The target is bacterial cyanate hydratase.

Target sequence: MNRSDVTDLIIEAKVTRGIAWAQVAERVGRSKEWTTAACLGQMAFDAAGARAVMELFGLPPEAEPWLREVPYKGSLPTQVPADPLIYRFYELISVYGTTFKALIHEEFGDGIMSAIDFRMDLQREPDPNGDRVRIEMSGKFLPYKTY

Starting minibinder sequence: GGEEERERKMEKRNVKKLKEIAEILLEMEKEEPFSGDLFIAILMSNAYRVLKERKNPKLDKVFKMFEEIKNPDYYSSDDLIELLEFLIEVLNEL

Predicted complex (target, then binder):
Amino acid sequence: MNRSDVTDLIIEAKVTRGIAWAQVAERVGRSKEWTTAACLGQMAFDAAGARAVMELFGLPPEAEPWLREVPYKGSLPTQVPADPLIYRFYELISVYGTTFKALIHEEFGDGIMSAIDFRMDLQREPDPNGDRVRIEMSGKFLPYKTY
Amino acid sequence: GGEEERERKMEKRNVKKLKEIAEILLEMEKEEPFSGDLFIAILMSNAYRVLKERKNPKLDKVFKMFEEIKNPDYYSSDDLIELLEFLIEVLNEL
Repeated sequence: MNRSDVTDLIIEAKVTRGIAWAQVAERVGRSKEWTTAACLGQMAFDAAGARAVMELFGLPPEAEPWLREVPYKGSLPTQVPADPLIYRFYELISVYGTTFKALIHEEFGDGIMSAIDFRMDLQREPDPNGDRVRIEMSGKFLPYKTY
Repeated sequence: GGEEERERKMEKRNVKKLKEIAEILLEMEKEEPFSGDLFIAILMSNAYRVLKERKNPKLDKVFKMFEEIKNPDYYSSDDLIELLEFLIEVLNEL
């Protein structure tokens, strides 16, 4: 059994048990975004979180050390994936990254948006012409230090 | 027993991985300021979750340094470098 096998078991059990990611987040006691990322192998659970996930998804005892292990893939830059939904976010930055920089510079001055003092929320946005994916991101603006 | 050995093996693997990740992120930060903010936040989150039961004053200090980075008005790239350097130092002693 490896970490990828654990993720496959979670995805299978999620479907067969009808579990939503929000339910997992409530059981773990962390945000929906964090908990989903951790279940998909991007973060390590502590002992209590791993136990909650194992109980909810009916995972075997062999899954626990994998859920508690620090992942490499989630911890460092990786190659751009071929998956169309994931790739769209890379496309967005490729087209609009310099625009975001220019607009932020004009509004705030020379600096960067923090990804440490940062929050994110993903929601369905209802629309009569087809529902939209809405992602809100907020990070503290950090002016560059002047000598 | 068996469970204690399994816990020790898991901790050793995690410490090794945290150290390797921290070293890469430190080099990234030195090369380009603020190049890995989110990865640093995830590193510290993972470090806390897998090491929080460990009684170690230097480790406690590392976690306090990270919390203080968020509490002043601003933090600098030098603050991130200092954090990563001290984390690596502590991990080398575990």

All structures here are computed, so read every effect on binding as a prediction rather than a measurement.

The first trial is R49P+F66P, and the binder bearing it is predicted to underperform the starting design, which stays the incumbent. Binder R49 in helix 2 lies against target W34, F45 and D46, while binder F66 in helix 3 rests on target I116. The variant cannot be placed reliably on the target. Proline lacks the backbone hydrogen that a helix uses for hydrogen bonding, so damage to either helix may add to the cost of losing these side chains.

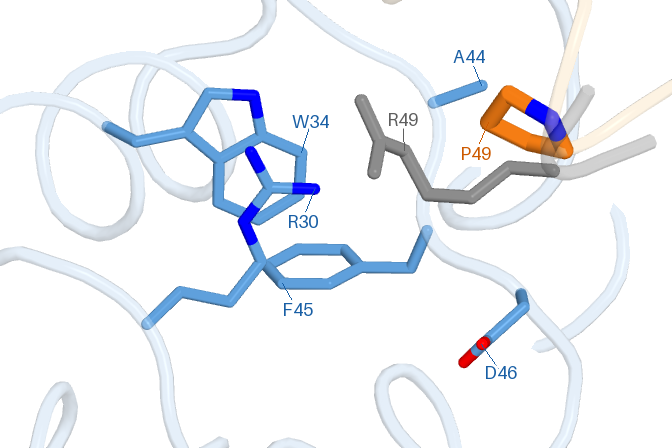
R49P, laid onto the earlier pose, is shown with the old side chain in gray, the new one in orange, and target R30, W34, A44, F45 and D46 in blue. Each close-up shows one of several predicted models, with close polar atoms joined by dashes; a bond that most other predictions lack is treated as absent in the text.

With Y75Q, the binder is expected to stick to the target worse than the incumbent. Binder Y75, in a loop, hydrogen-bonds to target S114 and nestles against target I116 and L142. With glutamine there, no dependable binding position emerges. Glutamine can still make hydrogen bonds, which suggests that the missing aromatic ring matters.

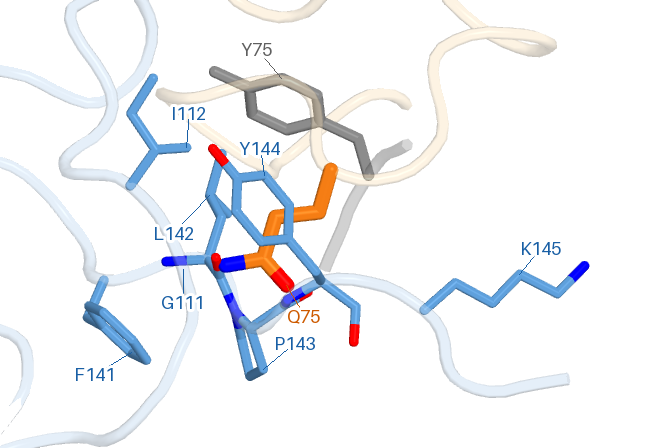
Y75Q is laid onto the earlier pose, near target I112, L142, P143 and Y144.

There is reason to expect that I42Q+R49A makes binding stronger, and this variant becomes the incumbent. In helix 2, the binder's new Q42 keeps the contact with target M43 and adds a hydrogen bond to the backbone of the target's own Q42. Binder A49 touches target A44 and D46, and the arginine's positive charge no longer sits beside target R30. Binder D37 and S45 gain hydrogen bonds to target A115 and W34, respectively, while binder E20 loses one to target Y72. Relief of charge repulsion is a plausible reason, though either edit could be responsible.

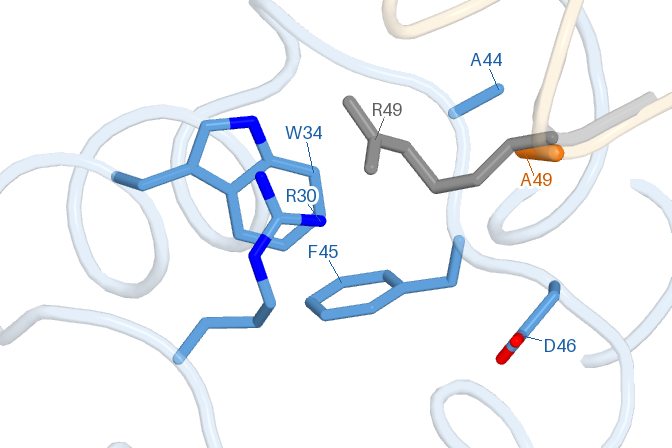
R49A is shown with target R30, W34, A44, F45 and D46.

The binder bearing I24E+Q42I is predicted to outperform the incumbent, and both edits are carried forward. Binder I24 in helix 1 touches target L76, whereas E24 lies against target Y72, hydrogen-bonds to it and forms a salt bridge with target K73. Binder position 42 returns to isoleucine, giving up its hydrogen bond but still meeting target M43. The glutamate's polar contacts probably help, although this trial does not separate the edits.

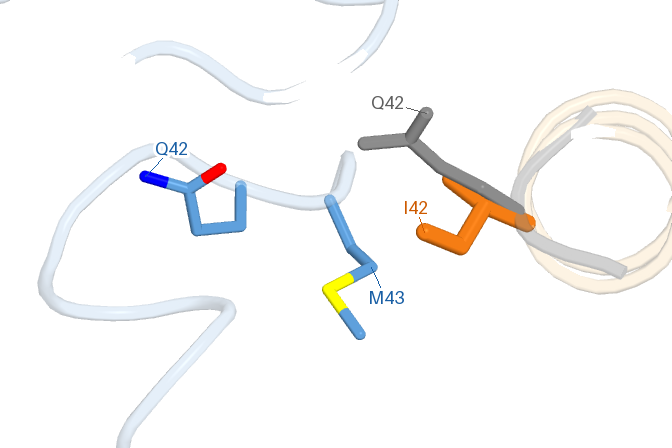
The binder edit Q42I is shown with target Q42 and M43.

With L80K, the modeled binder holds the target less well than the incumbent. Binder L80 in helix 4 is among several nonpolar side chains surrounding target I116, which the lysine only grazes. Binder F34 also loses target I112 and L142, despite new contacts along binder loop 72–75. A charged group seems ill suited to this hydrophobic cluster.

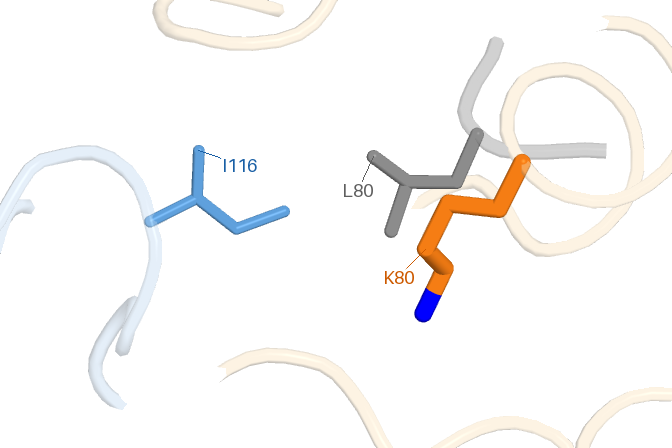
L80K is shown with target I116.

The pair N46S+Y75L can be expected to weaken binding. Serine at binder position 46 still touches target V70 but lacks the asparagine's hydrogen bond to the backbone of target A44. Binder L75 keeps target L142 and trades S114 and I116 for I112, forming backbone hydrogen bonds with target P143 and K145. The new contacts apparently do not repay the losses, and the cost could lie at either position.

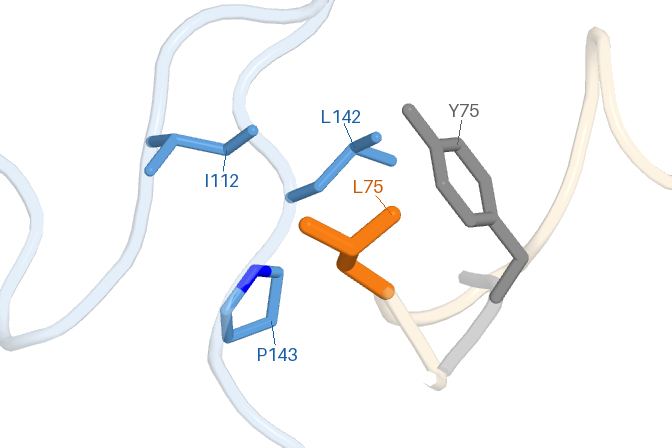
Y75L is shown with target I112, L142 and P143, with the old binder laid onto the new pose.

The binder bearing I21T+Y75R is predicted to underperform the incumbent by a wide margin. Binder I21 in helix 1 leans on target Y72 and K73, and binder Y75 spans target S114, I116 and L142. The variant has no trustworthy pose from which to read contacts. Threonine offers less nonpolar surface and arginine brings charge to a largely hydrophobic patch, so two parts of the interface may suffer together.

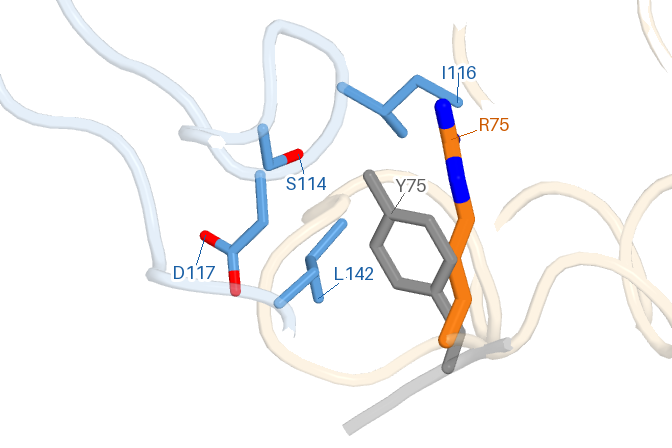
Y75R is laid onto the earlier pose, near target S114, I116, D117 and L142.

With K52L+Y74S, the binder is expected to stick less well than the incumbent. Both positions are in loops. Binder K52 makes a salt bridge with target D46, whereas leucine finds no lasting partner. Binder Y74 lies against target K140 and F141, whereas serine merely brushes target L142 and P143. Losing the charge pair, the ring's broad surface or both could account for the decline.

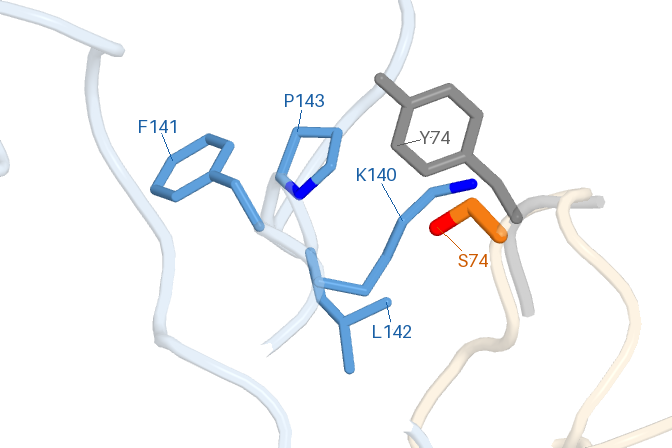
Y74S is shown with target K140, F141, L142 and P143.

There is reason to expect that K52P makes binding much weaker. The salt bridge to target D46 again disappears, and binder N14 and Y75 lose packing against target E69 and S114, respectively. The leucine variant also lacks that bridge and suffers less, so proline may do further harm by constraining the backbone just after helix 2.

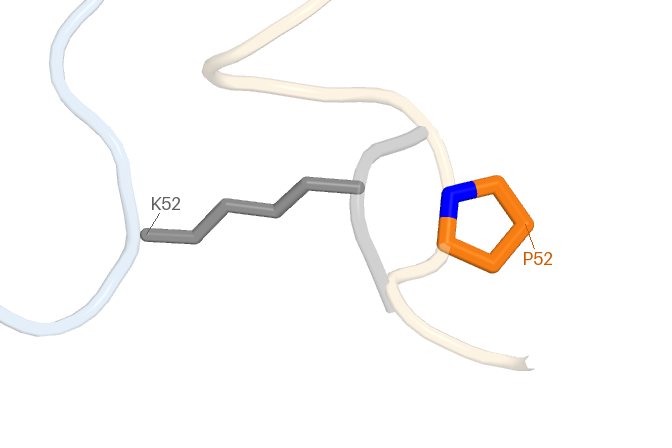
K52P is shown with the old binder laid onto the new pose and no target residue near enough to draw.

The binder bearing D73Q is predicted to perform about like the incumbent, and the edit is not kept. Both aspartate and glutamine at this loop position make a backbone hydrogen bond to target K140. A contact made through the main chain need not depend on the side chain, which probably explains the tolerance.

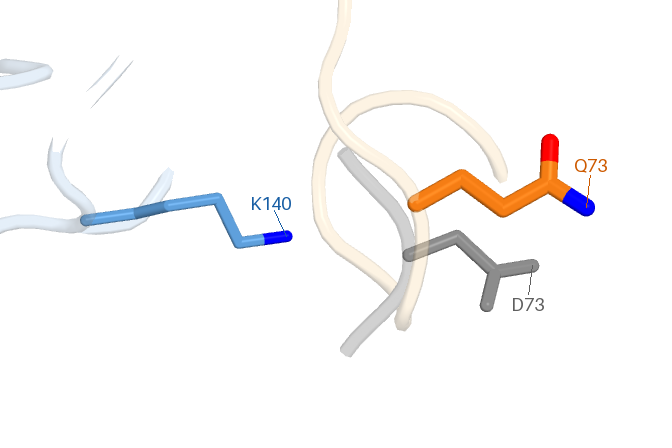
D73Q is shown with target K140.

With E7D+N14I, the modeled binder grips the target far worse than the incumbent. In helix 1, binder E7 forms a salt bridge with target R68, but aspartate, one carbon shorter, makes no stable contact. Binder N14 hydrogen-bonds to the backbone of target R68 and V70, while isoleucine only rests against V70. This stretch appears to need polar groups with suitable reach, though each edit's share is unknown.

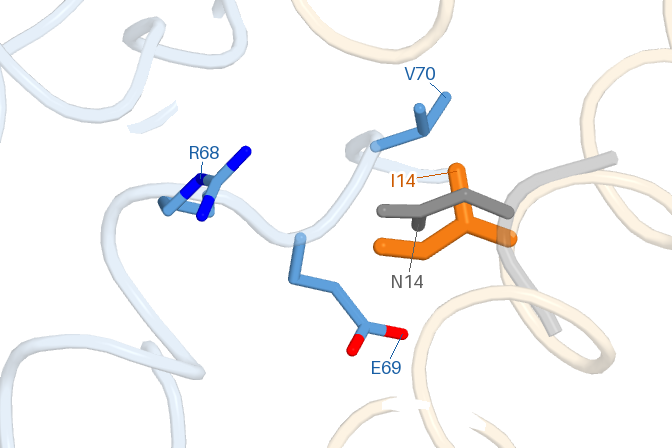
N14I is shown with target R68, E69 and V70.

The edit A41Y can be expected to weaken binding. Alanine and tyrosine at this helix 2 position both touch target I116, and elsewhere binder N14 loses its contact with target E69. These contacts do little to explain the result, but the ring may be too bulky for a site shared by so many side chains.

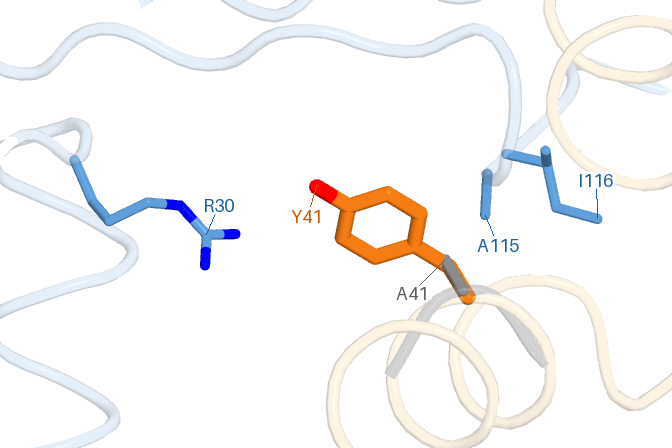
A41Y is shown with target R30, A115 and I116.

The binder bearing E24D+S45V is predicted to fall far short of the incumbent. Binder E24 engages target Y72 and K73, while binder S45 in helix 2 only skims target R30 and W34. The variant's placement is too uncertain to give new contacts. Aspartate keeps the charge but may not reach the glutamate's partners, and valine's branched side chain could also fit poorly.

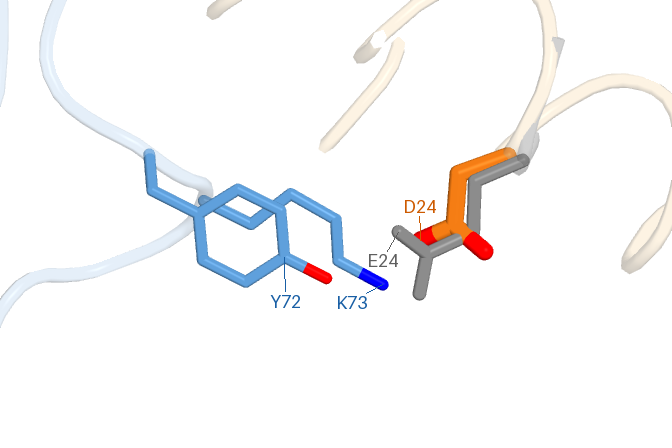
E24D is laid onto the earlier pose, near target Y72 and K73.

With I69E, the binder is expected to stick far worse than the incumbent. Binder I69 in helix 3 has only a glancing contact with target I116, and glutamate has no consistent partner on the target. Yet the binder shifts position, and its F34 loses target I112, L142 and Y144. The isoleucine may support the nonpolar packing behind the interface, so a residue can matter even when it hardly meets the target.

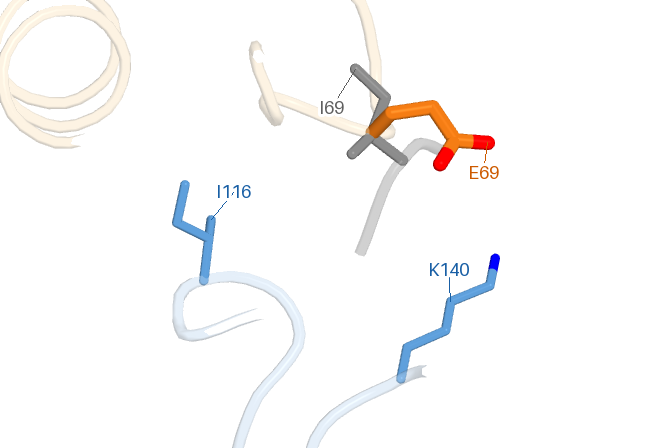
I69E is shown with target I116 and K140.

There is reason to expect that F39D+F66Y makes binding much weaker. Binder F39 in helix 2 lies against target K73, and binder F66 against target I116. No reliable pose is found for the variant. Although aspartate might seem a natural partner for lysine, it removes a large nonpolar surface, while tyrosine adds a hydroxyl to a hydrophobic cluster. Either could be costly.

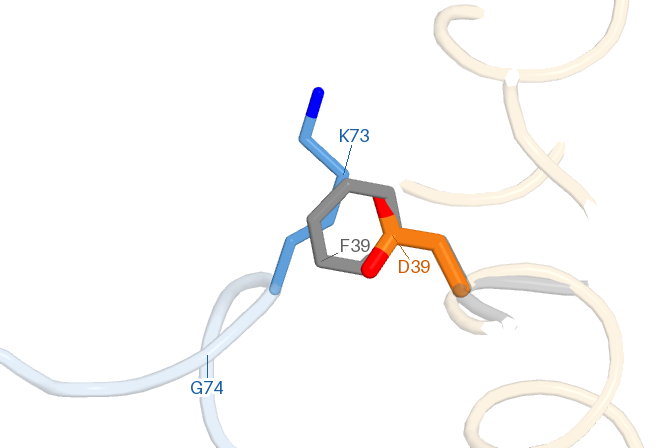
F39D is laid onto the earlier pose, near target K73 and G74.

The binder bearing P72A is predicted to outperform the incumbent and takes its place. This loop position keeps its backbone hydrogen bond to target K140. Binder D73 loses its own bond to that residue, while binder Y74 gains one to the backbone of target P143. Removing proline's rigid ring may let the loop settle more favorably against the target.

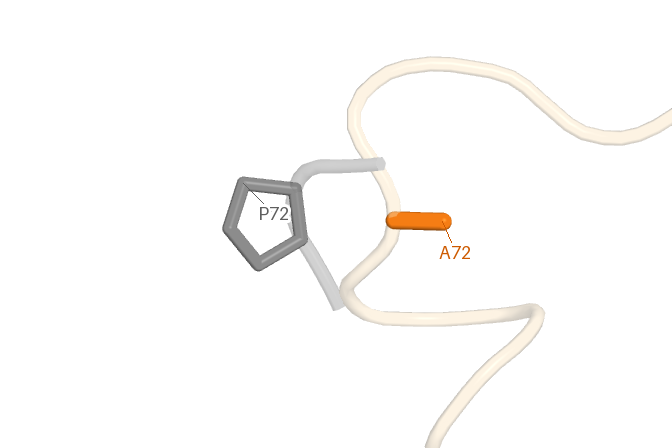
P72A is shown with the old binder laid onto the new pose and no target residue near enough to draw.

With M10W+A49R, the modeled binder holds the target far less well than the incumbent. Binder W10 in helix 1 keeps methionine's contacts with target P65 and R68 and adds a hydrogen bond to the P65 backbone. Contacts shift along that helix: binder R13 and N14 gain polar links to target E69, but N14 loses its bond to target R68 and binder I21 loses target K73. Binder R49 touches target F45 and D46 and returns a positive charge to the vicinity of target R30. Renewed repulsion fits the earlier gain with I42Q+R49A, although tryptophan's bulk may contribute too.

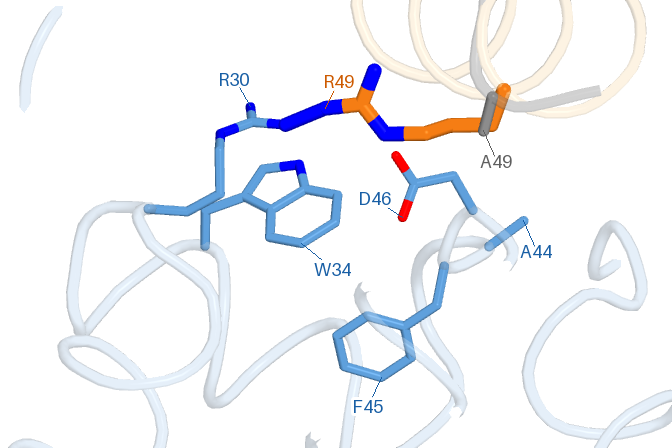
A49R is shown with target R30, W34, A44, F45 and D46.

The best design overall differs from the start by I24E+R49A+P72A. It is predicted to bind far better than the starting design, and its interface is modeled with confidence.

Final sequence: GGEEERERKMEKRNVKKLKEIAEELLEMEKEEPFSGDLFIAILMSNAYAVLKERKNPKLDKVFKMFEEIKNADYYSSDDLIELLEFLIEVLNEL

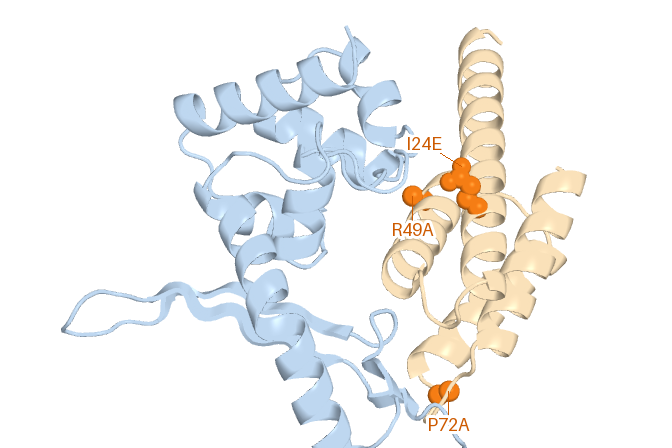
The whole final complex is shown with the target in pale blue, the binder in pale orange, and side chains that differ from the start as orange spheres.

The predictions favor a binder that surrounds target I116 with nonpolar side chains: I40, F66, L80 and a small A41, with I69 in support. Beside them, aromatic binder residues F34, Y74 and Y75 cover the patch around target L142, and Y75 also hydrogen-bonds to target S114. In the loop bearing those tyrosines, alanine is preferred to proline at position 72, and position 73 accepts aspartate or glutamine.

Elsewhere, the favored design pairs binder E7 with target R68, binder E24 with target Y72 and K73, and binder K52 with target D46. Its N14 and N46 hydrogen-bond to the target backbone, its I21 and F39 supply nonpolar surface around target K73, and its position 49 is small and neutral. Most of these preferences come from paired edits and are less certain individually. The predictions argue against charge in the cluster around target I116, positive charge near target R30, bulk at binder position 41, shortening the binder's salt-bridging glutamates, replacing its Y75, and placing proline in its helices or at position 52.